User: What surface does this antibody Fv cover on its target, a bacterial DUF6036 domain-containing protein?

Target: MNRDFSELLRAFNDHKVDYLVVGAHALAAHGHVRATKDLDVWIRPEIENARRTLQALESYGAPLHDLTEKDLAVPGTVFQIGIPPLRIVILTRIDGVEFAVAWQDRLHTNFGNESAWVISLKHLIANKKASGRPQDLVDVQTIEDGLS

Starting design: VH: EVQLQESGPSLVKPSQTLSLTCSVTGDDITNGPWSWIRKFPGNKLEYMGYIGFDGSSKYHPSLKSRISITRDTSKNQHYLQLSSVTTEDTATYYCANTQYFYWGEGTLVTVSA VL: DIVLTQSPATLSVTPGDSVSLSCRASQSVSIFLHWYQQKSHESPRLLIKYAKMLESGIPSRFSGSGSGTDFTLSINSVETEDFGMYFCQQSEDKLRTFGGGTKLEIK

Backbone model:
Amino acid sequence: MNRDFSELLRAFNDHKVDYLVVGAHALAAHGHVRATKDLDVWIRPEIENARRTLQALESYGAPLHDLTEKDLAVPGTVFQIGIPPLRIVILTRIDGVEFAVAWQDRLHTNFGNESAWVISLKHLIANKKASGRPQDLVDVQTIEDGLS
Amino acid sequence: EVQLQESGPSLVKPSQTLSLTCSVTGDDITNGPWSWIRKFPGNKLEYMGYIGFDGSSKYHPSLKSRISITRDTSKNQHYLQLSSVTTEDTATYYCANTQYFYWGEGTLVTVSA
Amino acid sequence: DIVLTQSPATLSVTPGDSVSLSCRASQSVSIFLHWYQQKSHESPRLLIKYAKMLESGIPSRFSGSGSGTDFTLSINSVETEDFGMYFCQQSEDKLRTFGGGTKLEIK
């Protein structure tokens, strides 16, 4: 299944999914580009948003397997589409910050010809510090040193 | 390109309401908070307040009883109203989006009898 | 309300001098402190964002340092076009605030 990341984001936009791009693509949106294999998309874990997400994934043509609205309505679900370097990861939780809080500070940016909502730099830092993996701590250092 | 342009009167009499318009092109005003900032003759900047994604507004405490920031999404415009003005409100007024670092060109408003 | 205190209020220098401008926050703003230059009759010009990140198109003689509560804007070898007002601004709080400004003027 060779779909690019902008087609997924278009489907989410068309179906009015509440989502935030996180991870390395969010880091890139803030001017800190590094090589990445995944598009990480964090969705609001709520039943109406879960329904819209499933509709968007069907429209995109993702194999849903046994994924349900209830799975996407609770924090902690991870759903993957494809394999590196074109893997898309749908998340209902990230460490260190709640979706409702991050949503209030969301940023509008462009991914190719498609617009997208991105986590704020403040909440991206909070997430990476809470996750604490070696790459996450390197990313925090890069941000805090003002390196690009 | 996002562009912000202030418009409104350059002269307002004391006790009147100052009304300014910010016209935004190149972005949808529902896509972020939009702010008003003013610069006084002594080169001091004051952040007056903003209107958020949901259309709700938050204001600097010193202005809260006199200020209103509203929007019209169909015109892609947001507005400043400042009531009961005095000569101390003479300033250059900017509309801005400080999340993306966008600034308008500014408009000088003089409050004089 | 996060208060930003800039010092000195006025800094008189000769072109070629190197200078540092201070901004102190009343509480931590992490890296969410930005520096602007403003010349007469112009809109503020972003120099440094997020404490240390040089904005595109800004000369490399400008640099920023600090985090938390204490921040510095440095100008190596001041040029004649650098004279004017300098402001810090915090974005930790949604109600942004500005410092009182530092006037950089020719000696």
């Amino acid at each position: 299944m060779n779909r690019d990341f902008s087609e997924l984001l278009r489907a989410f936009n068309d179906h009015k999914v509440d989502y935030l791009v996180v991870g390395a693509h969010a880091l890139a949106a803030h001017g800190h580009v590094r090589a990445t294999k995944d598009l990480d998309v964090w969705i609001r874990p709520e039943i109406e948003n879960a329904r819209r997400t499933l509709q968007a994934l069907e429209s995109y043509g993702a194999p849903l397997h046994d994924l349900t609205e209830k799975d996407l309505a609770v924090p902690g679900t991870v759903f993957q589409i494809g394999i590196p370097p074109l893997r898309i990861v749908i998340l209902t939780r990230i460490d260190g910050v709640e979706f409702a809080v991050a949503w209030q500070d969301r940023l509008h940016t462009n991914f190719g010809n498609e617009s997208a909502w991105v986590i704020s730099l403040k909440h991206l830092i909070a997430n990476k510090k809470a996750s604490g993996r070696p790459q996450d701590l390197v990313d925090v250092q890069t941000i805090e040193d003002g390196l690009s | 390109e996002v562009q912000l342009q202030e418009s409104g009167p350059s002269l307002v009499k004391p006790s009147q309401t100052l009304s300014l318009t910010c016209s935004v092109t190149g972005d949808d005003i529902t896509n972020g908070p939009w702010s008003w900032i003013r610069k006084f003759p002594g080169n001091k900047l004051e952040y007056m307040g903003y209107i958020g994604f949901d259309g709700s507004s938050k204001y600097h405490p010193s202005l809260k009883s006199r200020i209103s920031i509203t929007r019209d999404t169909s015109k892609n415009q947001h507005y400043l109203q400042l009531s009961s003005v005095t000569t101390e409100d003479t300033a250059t007024y900017y509309c801005a989006n400080t999340q993306y670092f966008y600034w308008g060109e500014g408009t000088l408003v003089t409050v004089s009898a | 309300d996060i208060v930003l205190t800039q010092s000195p209020a006025t800094l008189s220098v000769t072109p070629g001098d190197s200078v540092s401008l201070s901004c102190r926050a009343s509480q931590s703003v992490s890296i969410f402190l930005h520096w602007y230059q403003q010349k007469s009759h112009e809109s503020p010009r972003l120099l440094i964002k997020y404490a240390k990140m040089l904005e595109s198109g800004i000369p490399s003689r400008f640099s920023g340092s600090g985090s938390g509560t204490d921040f510095t804007l440095s100008i190596n070898s001041v040029e004649t076009e650098d004279f004017g007002m300098y402001f810090c601004q915090q974005s930790e709080d949604k109600l942004r605030t500005f410092g009182g400004g530092t006037k950089l003027e020719i000696k």

Advisor: The heavy chain covers target residues D105 to H108, where a helix gives way to a strand, and nearby W117. The light chain meets helical residues L121, K122, E144 and D145 and loop residues G31 and H32, and also reaches D105.

Binder residues are always marked heavy or light, and unmarked ones are the target's. Numbering is sequential along each chain, not by an antibody scheme. All structures and binding outcomes here are computed, not measured.

User: True or false: the first trial, heavy Q99A with light Y50L, would boost affinity.

Advisor: False; predicted affinity falls sharply. In the parent, meaning the best design so far, heavy Q99 in CDR-H3 hydrogen-bonds to the backbone of D105 and R106 and rests against L107. Light Y50 in CDR-L2 lies on L121. With both side chains shortened, the binder has no reliable placement, and neither change can be blamed alone.

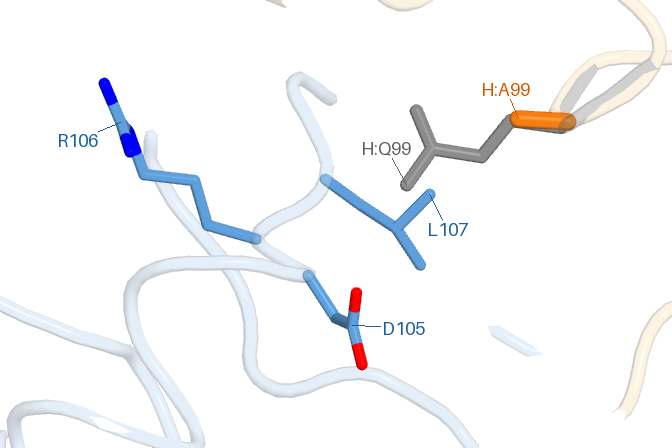
Heavy Q99A is overlaid on the parent's pose near D105, R106 and L107, with the old side chain gray, the new orange and target residues blue. Each close-up shows one of several predicted models, with close polar atoms joined by dashes; the text follows the consensus of the predictions, so the two can differ.

User: Is heavy N31D tolerated without loss of affinity?

Advisor: Yes, with predicted affinity about unchanged. This CDR-H1 asparagine touches H108 and W117, whereas aspartate keeps only W117, and heavy Q99 loses its bond to D105. Those lost contacts seem to matter little. The parent stays.

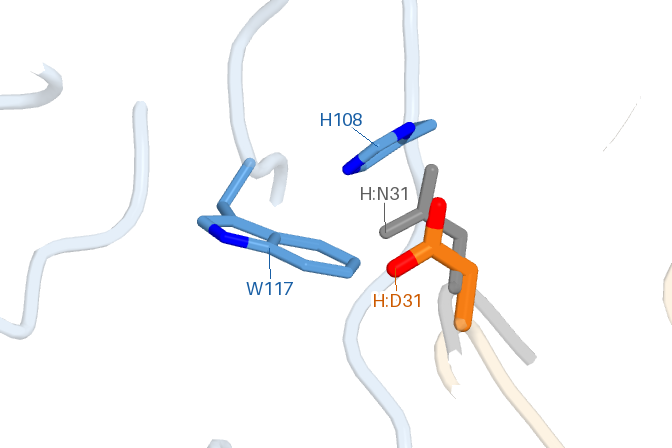
Heavy N31D is shown beside H108 and W117.

User: What is the expected outcome of heavy F53L with light Y50H?

Advisor: Binding is likely improved, and this becomes the parent. Leucine in CDR-H2 sits against R106 and W117 as phenylalanine does, and histidine takes over tyrosine's contact with L121. Heavy Q99 loses its bond to the R106 backbone. These contacts do not explain the gain, and this trial cannot separate the changes.

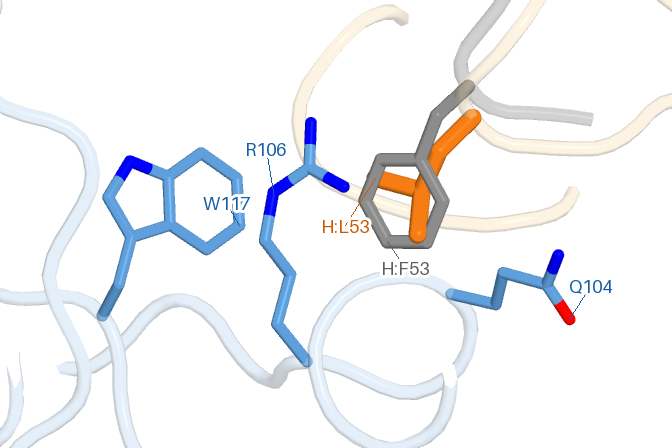
Heavy F53L is shown with Q104, R106 and W117.

User: True or false: heavy L53Y with light M53H would raise affinity.

Advisor: False; modelled affinity drops steeply. Tyrosine keeps the contacts with R106 and W117, and both it and heavy Q99 gain hydrogen bonds to the R106 backbone. Histidine in CDR-L2 lies against G31 and H32, like the methionine it replaces. Burying more polar groups might cost more than the new bonds repay, but the contacts show no clear cause.

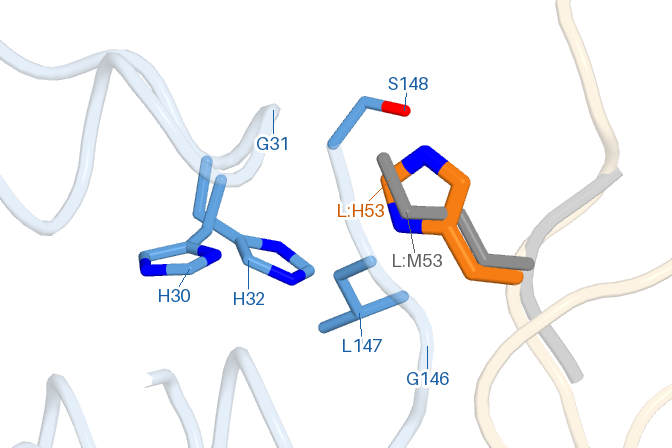
Light M53H is shown near G31, H32 and G146.

User: Can the parent take heavy T30I with light F32Q without losing affinity?

Advisor: No, a large loss is predicted. Heavy T30 only grazes W117, while light F32 in CDR-L1 presses against L121 and K122. The variant finds no dependable pose. Trading that hydrophobic ring for an amide seems the likelier cause, though the changes are not tested apart.

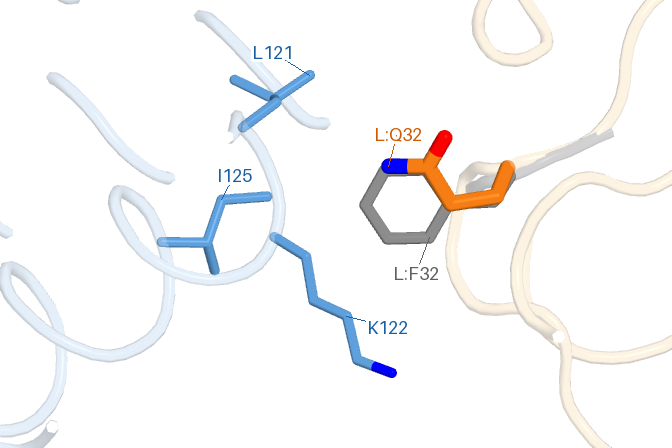
Light F32Q is overlaid on the parent's pose by L121, K122 and I125.

User: How is heavy L53F expected to compare with the parent?

Advisor: It is likely comparable, so leucine stays. Both side chains contact R106 and W117, and heavy Q99 regains its bond to R106 without evident benefit. Since this reversal leaves light Y50H as the only difference from the start, it suggests that the histidine supplies most of the earlier gain.

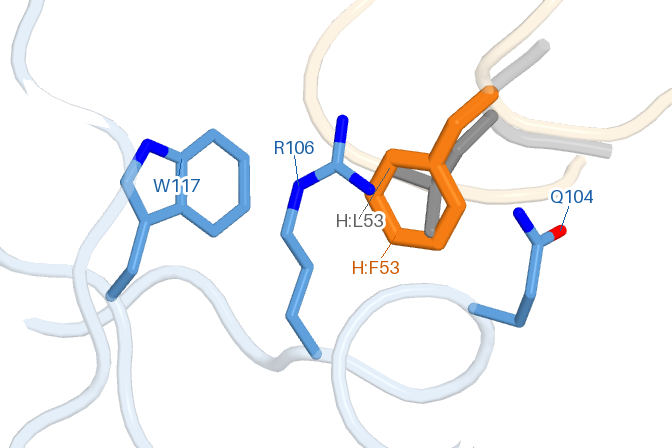
Heavy L53F is shown with Q104, R106 and W117.

User: True or false: heavy Y100V with light E92Y would strengthen binding.

Advisor: False; computed binding is much weaker. Heavy Y100 in CDR-H3 leans on L107 and hydrogen-bonds to the H108 backbone, while valine makes no lasting contact. Light E92 in CDR-L3 forms a salt bridge with K122, while tyrosine merely brushes Q141. Each chain loses an attachment, and either loss could matter.

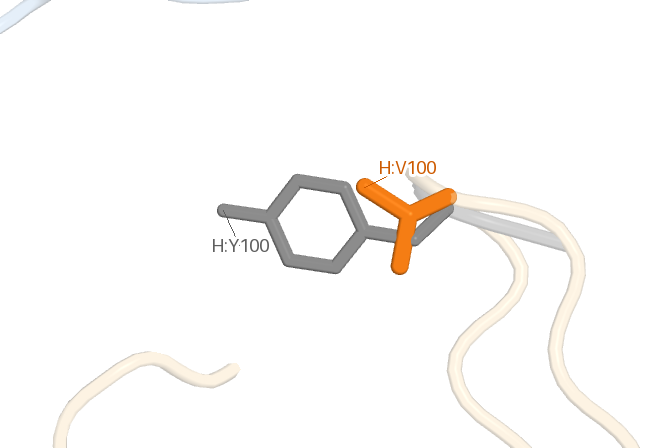
Heavy Y100V is shown with the parent overlaid on the variant's pose.

User: Is light K52Q tolerated?

Advisor: No, much of the predicted affinity is lost. This CDR-L2 lysine hydrogen-bonds to the E144 backbone and lies against D145. With glutamine, the binder cannot be placed with confidence. A positive charge plausibly suits this acidic end of a helix better than a neutral amide does.

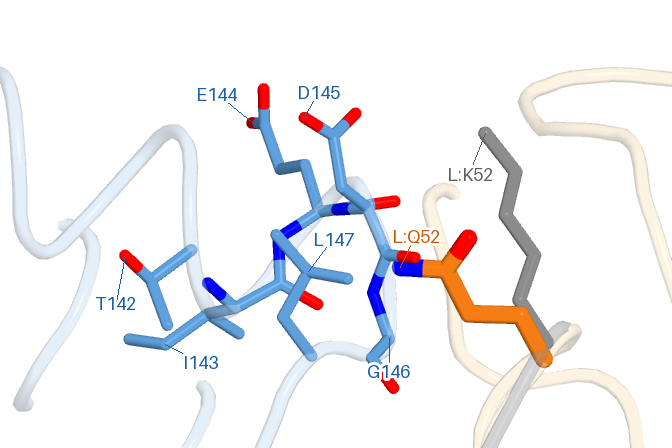
Light K52Q is overlaid on the parent's pose near E144, D145 and G146.

User: Give the expected binding outcome of light E92K.

Advisor: Binding is likely to be severely impaired. The glutamate that pairs with K122 becomes a like charge, and no convincing pose emerges. This single change points to the importance of the charge pairing, although it cannot distinguish lost attraction from added repulsion.

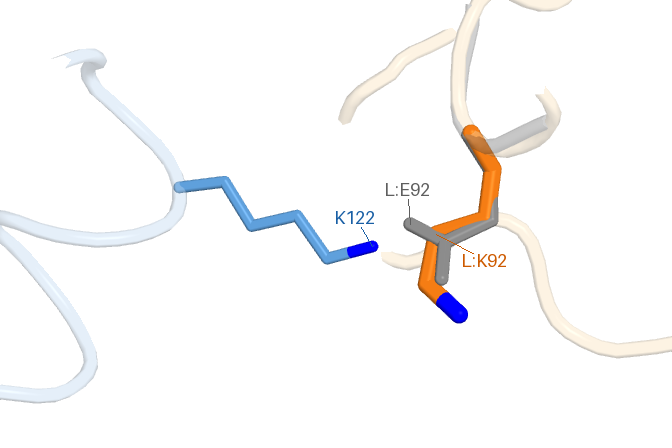
Light E92K is overlaid on the parent's pose beside K122.

User: True or false: heavy Y100R with light F32K would increase affinity.

Advisor: False; expected affinity goes far down. In the parent, heavy Y100 meets L107 and the H108 backbone, and light F32 covers L121 and K122. The variant has no settled pose. Both changes would bring a charge against a leucine, and the new lysine might also repel K122.

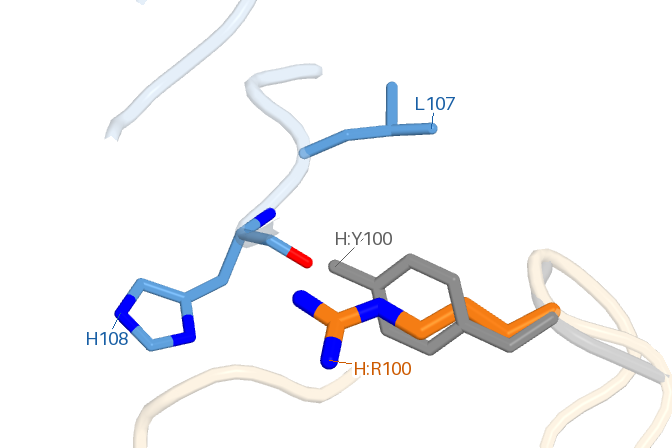
Heavy Y100R is overlaid on the parent's pose by L107 and H108.

User: Are light I31V and light F32W tolerated together?

Advisor: No, predicted affinity suffers greatly. Light I31 rests on E144 and light F32 on L121 and K122, but their replacements leave the binder's position uncertain. Both remain hydrophobic, so shape may be the trouble: valine could be too short, or tryptophan too bulky.

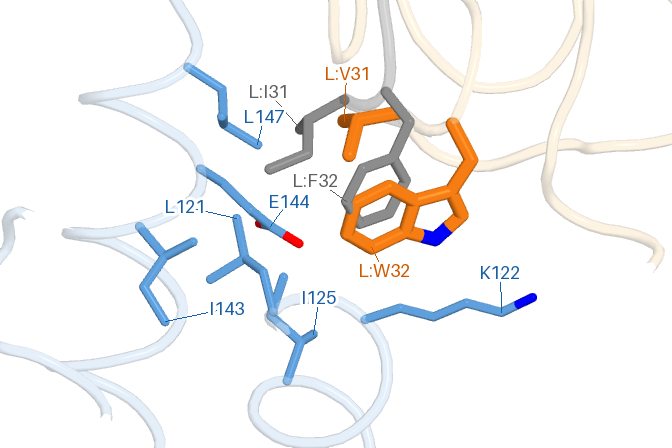
Light F32W and light I31V are shown near L121, K122, I125 and E144.

User: What is expected of heavy G32Q relative to the parent?

Advisor: Binding is likely improved, and the change is carried forward. Glycine at this CDR-H1 position has no consistent target contact, whereas glutamine hydrogen-bonds to the H108 backbone. Heavy N31 gives up a hydrogen bond to H108. The exchange appears worthwhile, perhaps because a strand's backbone is a relatively rigid partner.

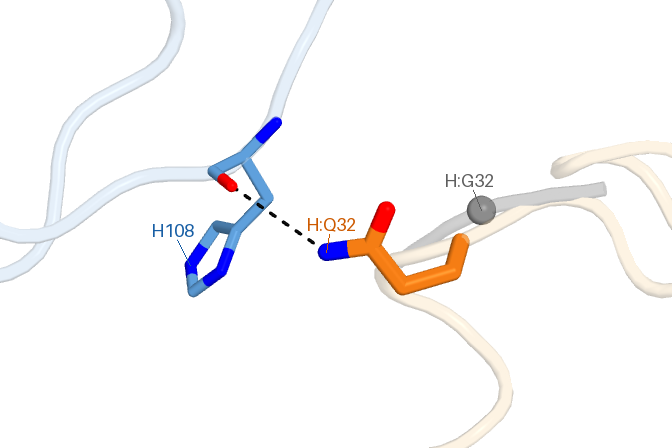
Heavy G32Q is shown beside H108.

User: True or false: heavy Y100D with light E92Q would boost affinity.

Advisor: False; modelled affinity falls a long way, and no pose is trustworthy. Aspartate is short and charged, probably a poor substitute for tyrosine against L107 and the H108 backbone. Glutamine keeps the size of light E92 but cannot form its salt bridge with K122. Either change could be responsible.

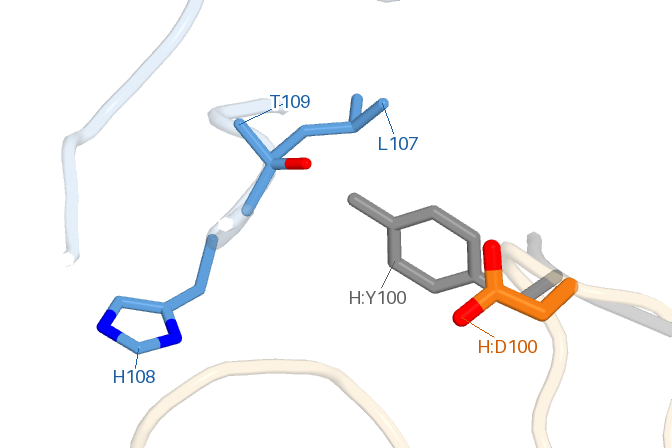
Heavy Y100D is overlaid on the parent's pose near L107, H108 and T109.

User: Is light S30Y tolerated without loss of affinity?

Advisor: Yes, and predicted affinity even improves, making this the parent. Serine in CDR-L1 makes no regular contact. Tyrosine reaches I125 and E144, lying against both and hydrogen-bonding to E144. A ring tipped with a hydroxyl seems well matched to this partly hydrophobic, partly acidic patch.

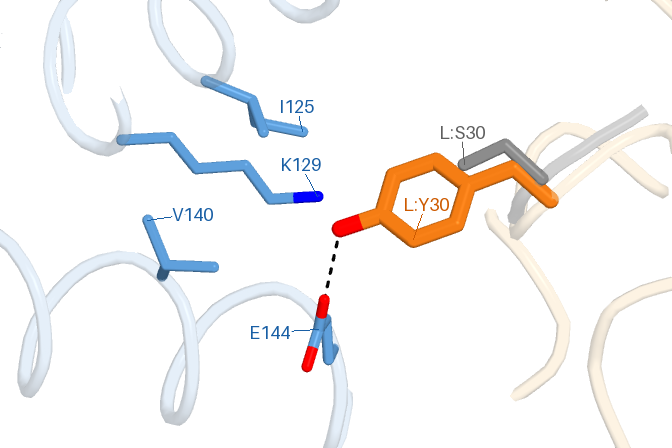
Light S30Y is shown with I125, K129, V140 and E144.

User: Report the expected outcome of heavy N31T with light Y30D.

Advisor: Binding is likely impaired. Threonine keeps asparagine's contacts with H108 and W117. Aspartate, however, gives up the tyrosine's contacts and puts a negative charge near E144. Light I31 also loses touch with E144, and light E92 loses a backbone hydrogen bond with K122. The contacts implicate light Y30D, though the trial does not isolate it.

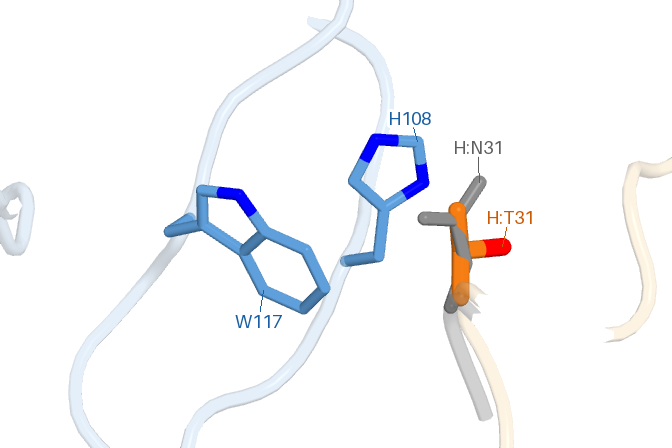
Heavy N31T is shown beside H108 and W117.

User: True or false: heavy Y100Q would improve affinity.

Advisor: False; computed affinity stays about level, and tyrosine is kept. Glutamine preserves both the L107 contact and the bond to the H108 backbone. Elsewhere, heavy D27 gains a hydrogen bond to H108, and heavy Q99 one to the D105 backbone. The ring appears dispensable if a long, neutral, polar side chain makes the same contacts.

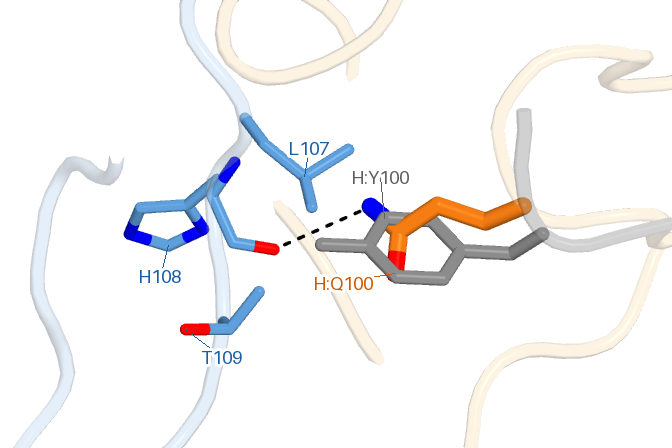
Heavy Y100Q is shown with L107, H108 and T109.

User: Is heavy Q99V tolerated?

Advisor: Yes, with predicted affinity essentially unchanged, so the parent stays. In this parent, heavy Q99 simply rests against L107, and valine does likewise, while heavy N31 regains a hydrogen bond to H108. Covering the leucine seems to matter more here than having an amide.

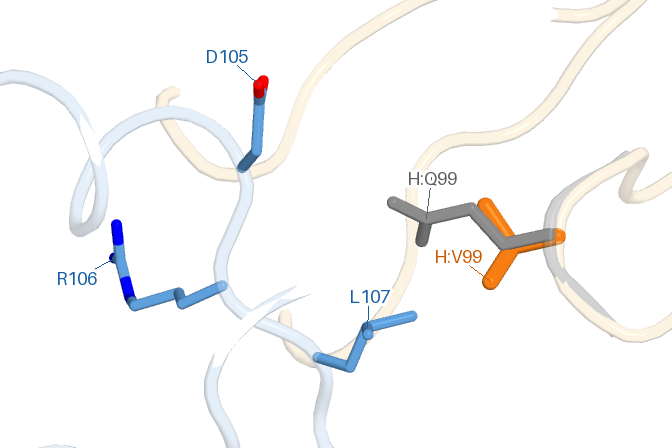
Heavy Q99V is shown near D105, R106 and L107.

User: Which design is best overall?

Advisor: The one carrying heavy G32Q, heavy F53L, light S30Y and light Y50H. It is predicted to bind far better than the start, with a confidently modelled interface.

Final design: VH: EVQLQESGPSLVKPSQTLSLTCSVTGDDITNQPWSWIRKFPGNKLEYMGYIGLDGSSKYHPSLKSRISITRDTSKNQHYLQLSSVTTEDTATYYCANTQYFYWGEGTLVTVSA VL: DIVLTQSPATLSVTPGDSVSLSCRASQSVYIFLHWYQQKSHESPRLLIKHAKMLESGIPSRFSGSGSGTDFTLSINSVETEDFGMYFCQQSEDKLRTFGGGTKLEIK

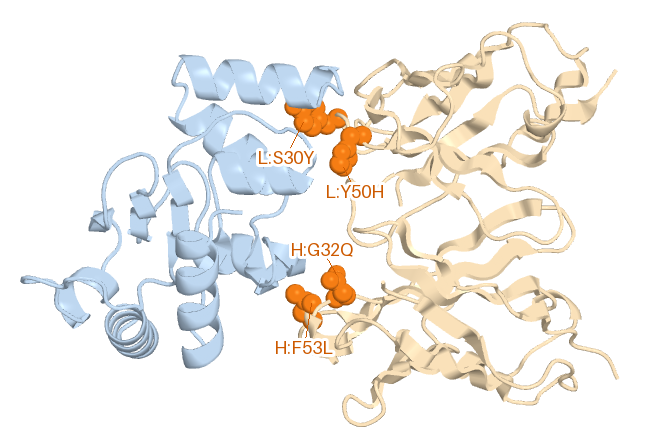
The final complex shows the target in pale blue and the binder in pale orange, with side chains that differ from the start as orange spheres.

User: What does this target want from a binder?

Advisor: Along the target's strand, the predictions favor neutral side chains that reach the H108 backbone: glutamine at heavy 32, and tyrosine or glutamine at heavy 100. Glutamine or valine at heavy 99 can cover L107, and leucine or phenylalanine at heavy 53 suits R106 and W117.

On the helices, they favor tyrosine at light 30 against I125 and E144, histidine at light 50 against L121, and probably phenylalanine at light 32, which is only changed in paired trials. They also favor complementary charges, with light E92 facing K122 and light K52 beside D145. Light K94 pairs with D105 but is untested.

The predictions argue against neutralizing light K52 or placing like charges by K122 or E144. Less certainly, they discourage short or charged residues at heavy 100 and reshaping light 31 and 32. Extra hydrogen bonds alone do not ensure better predicted binding.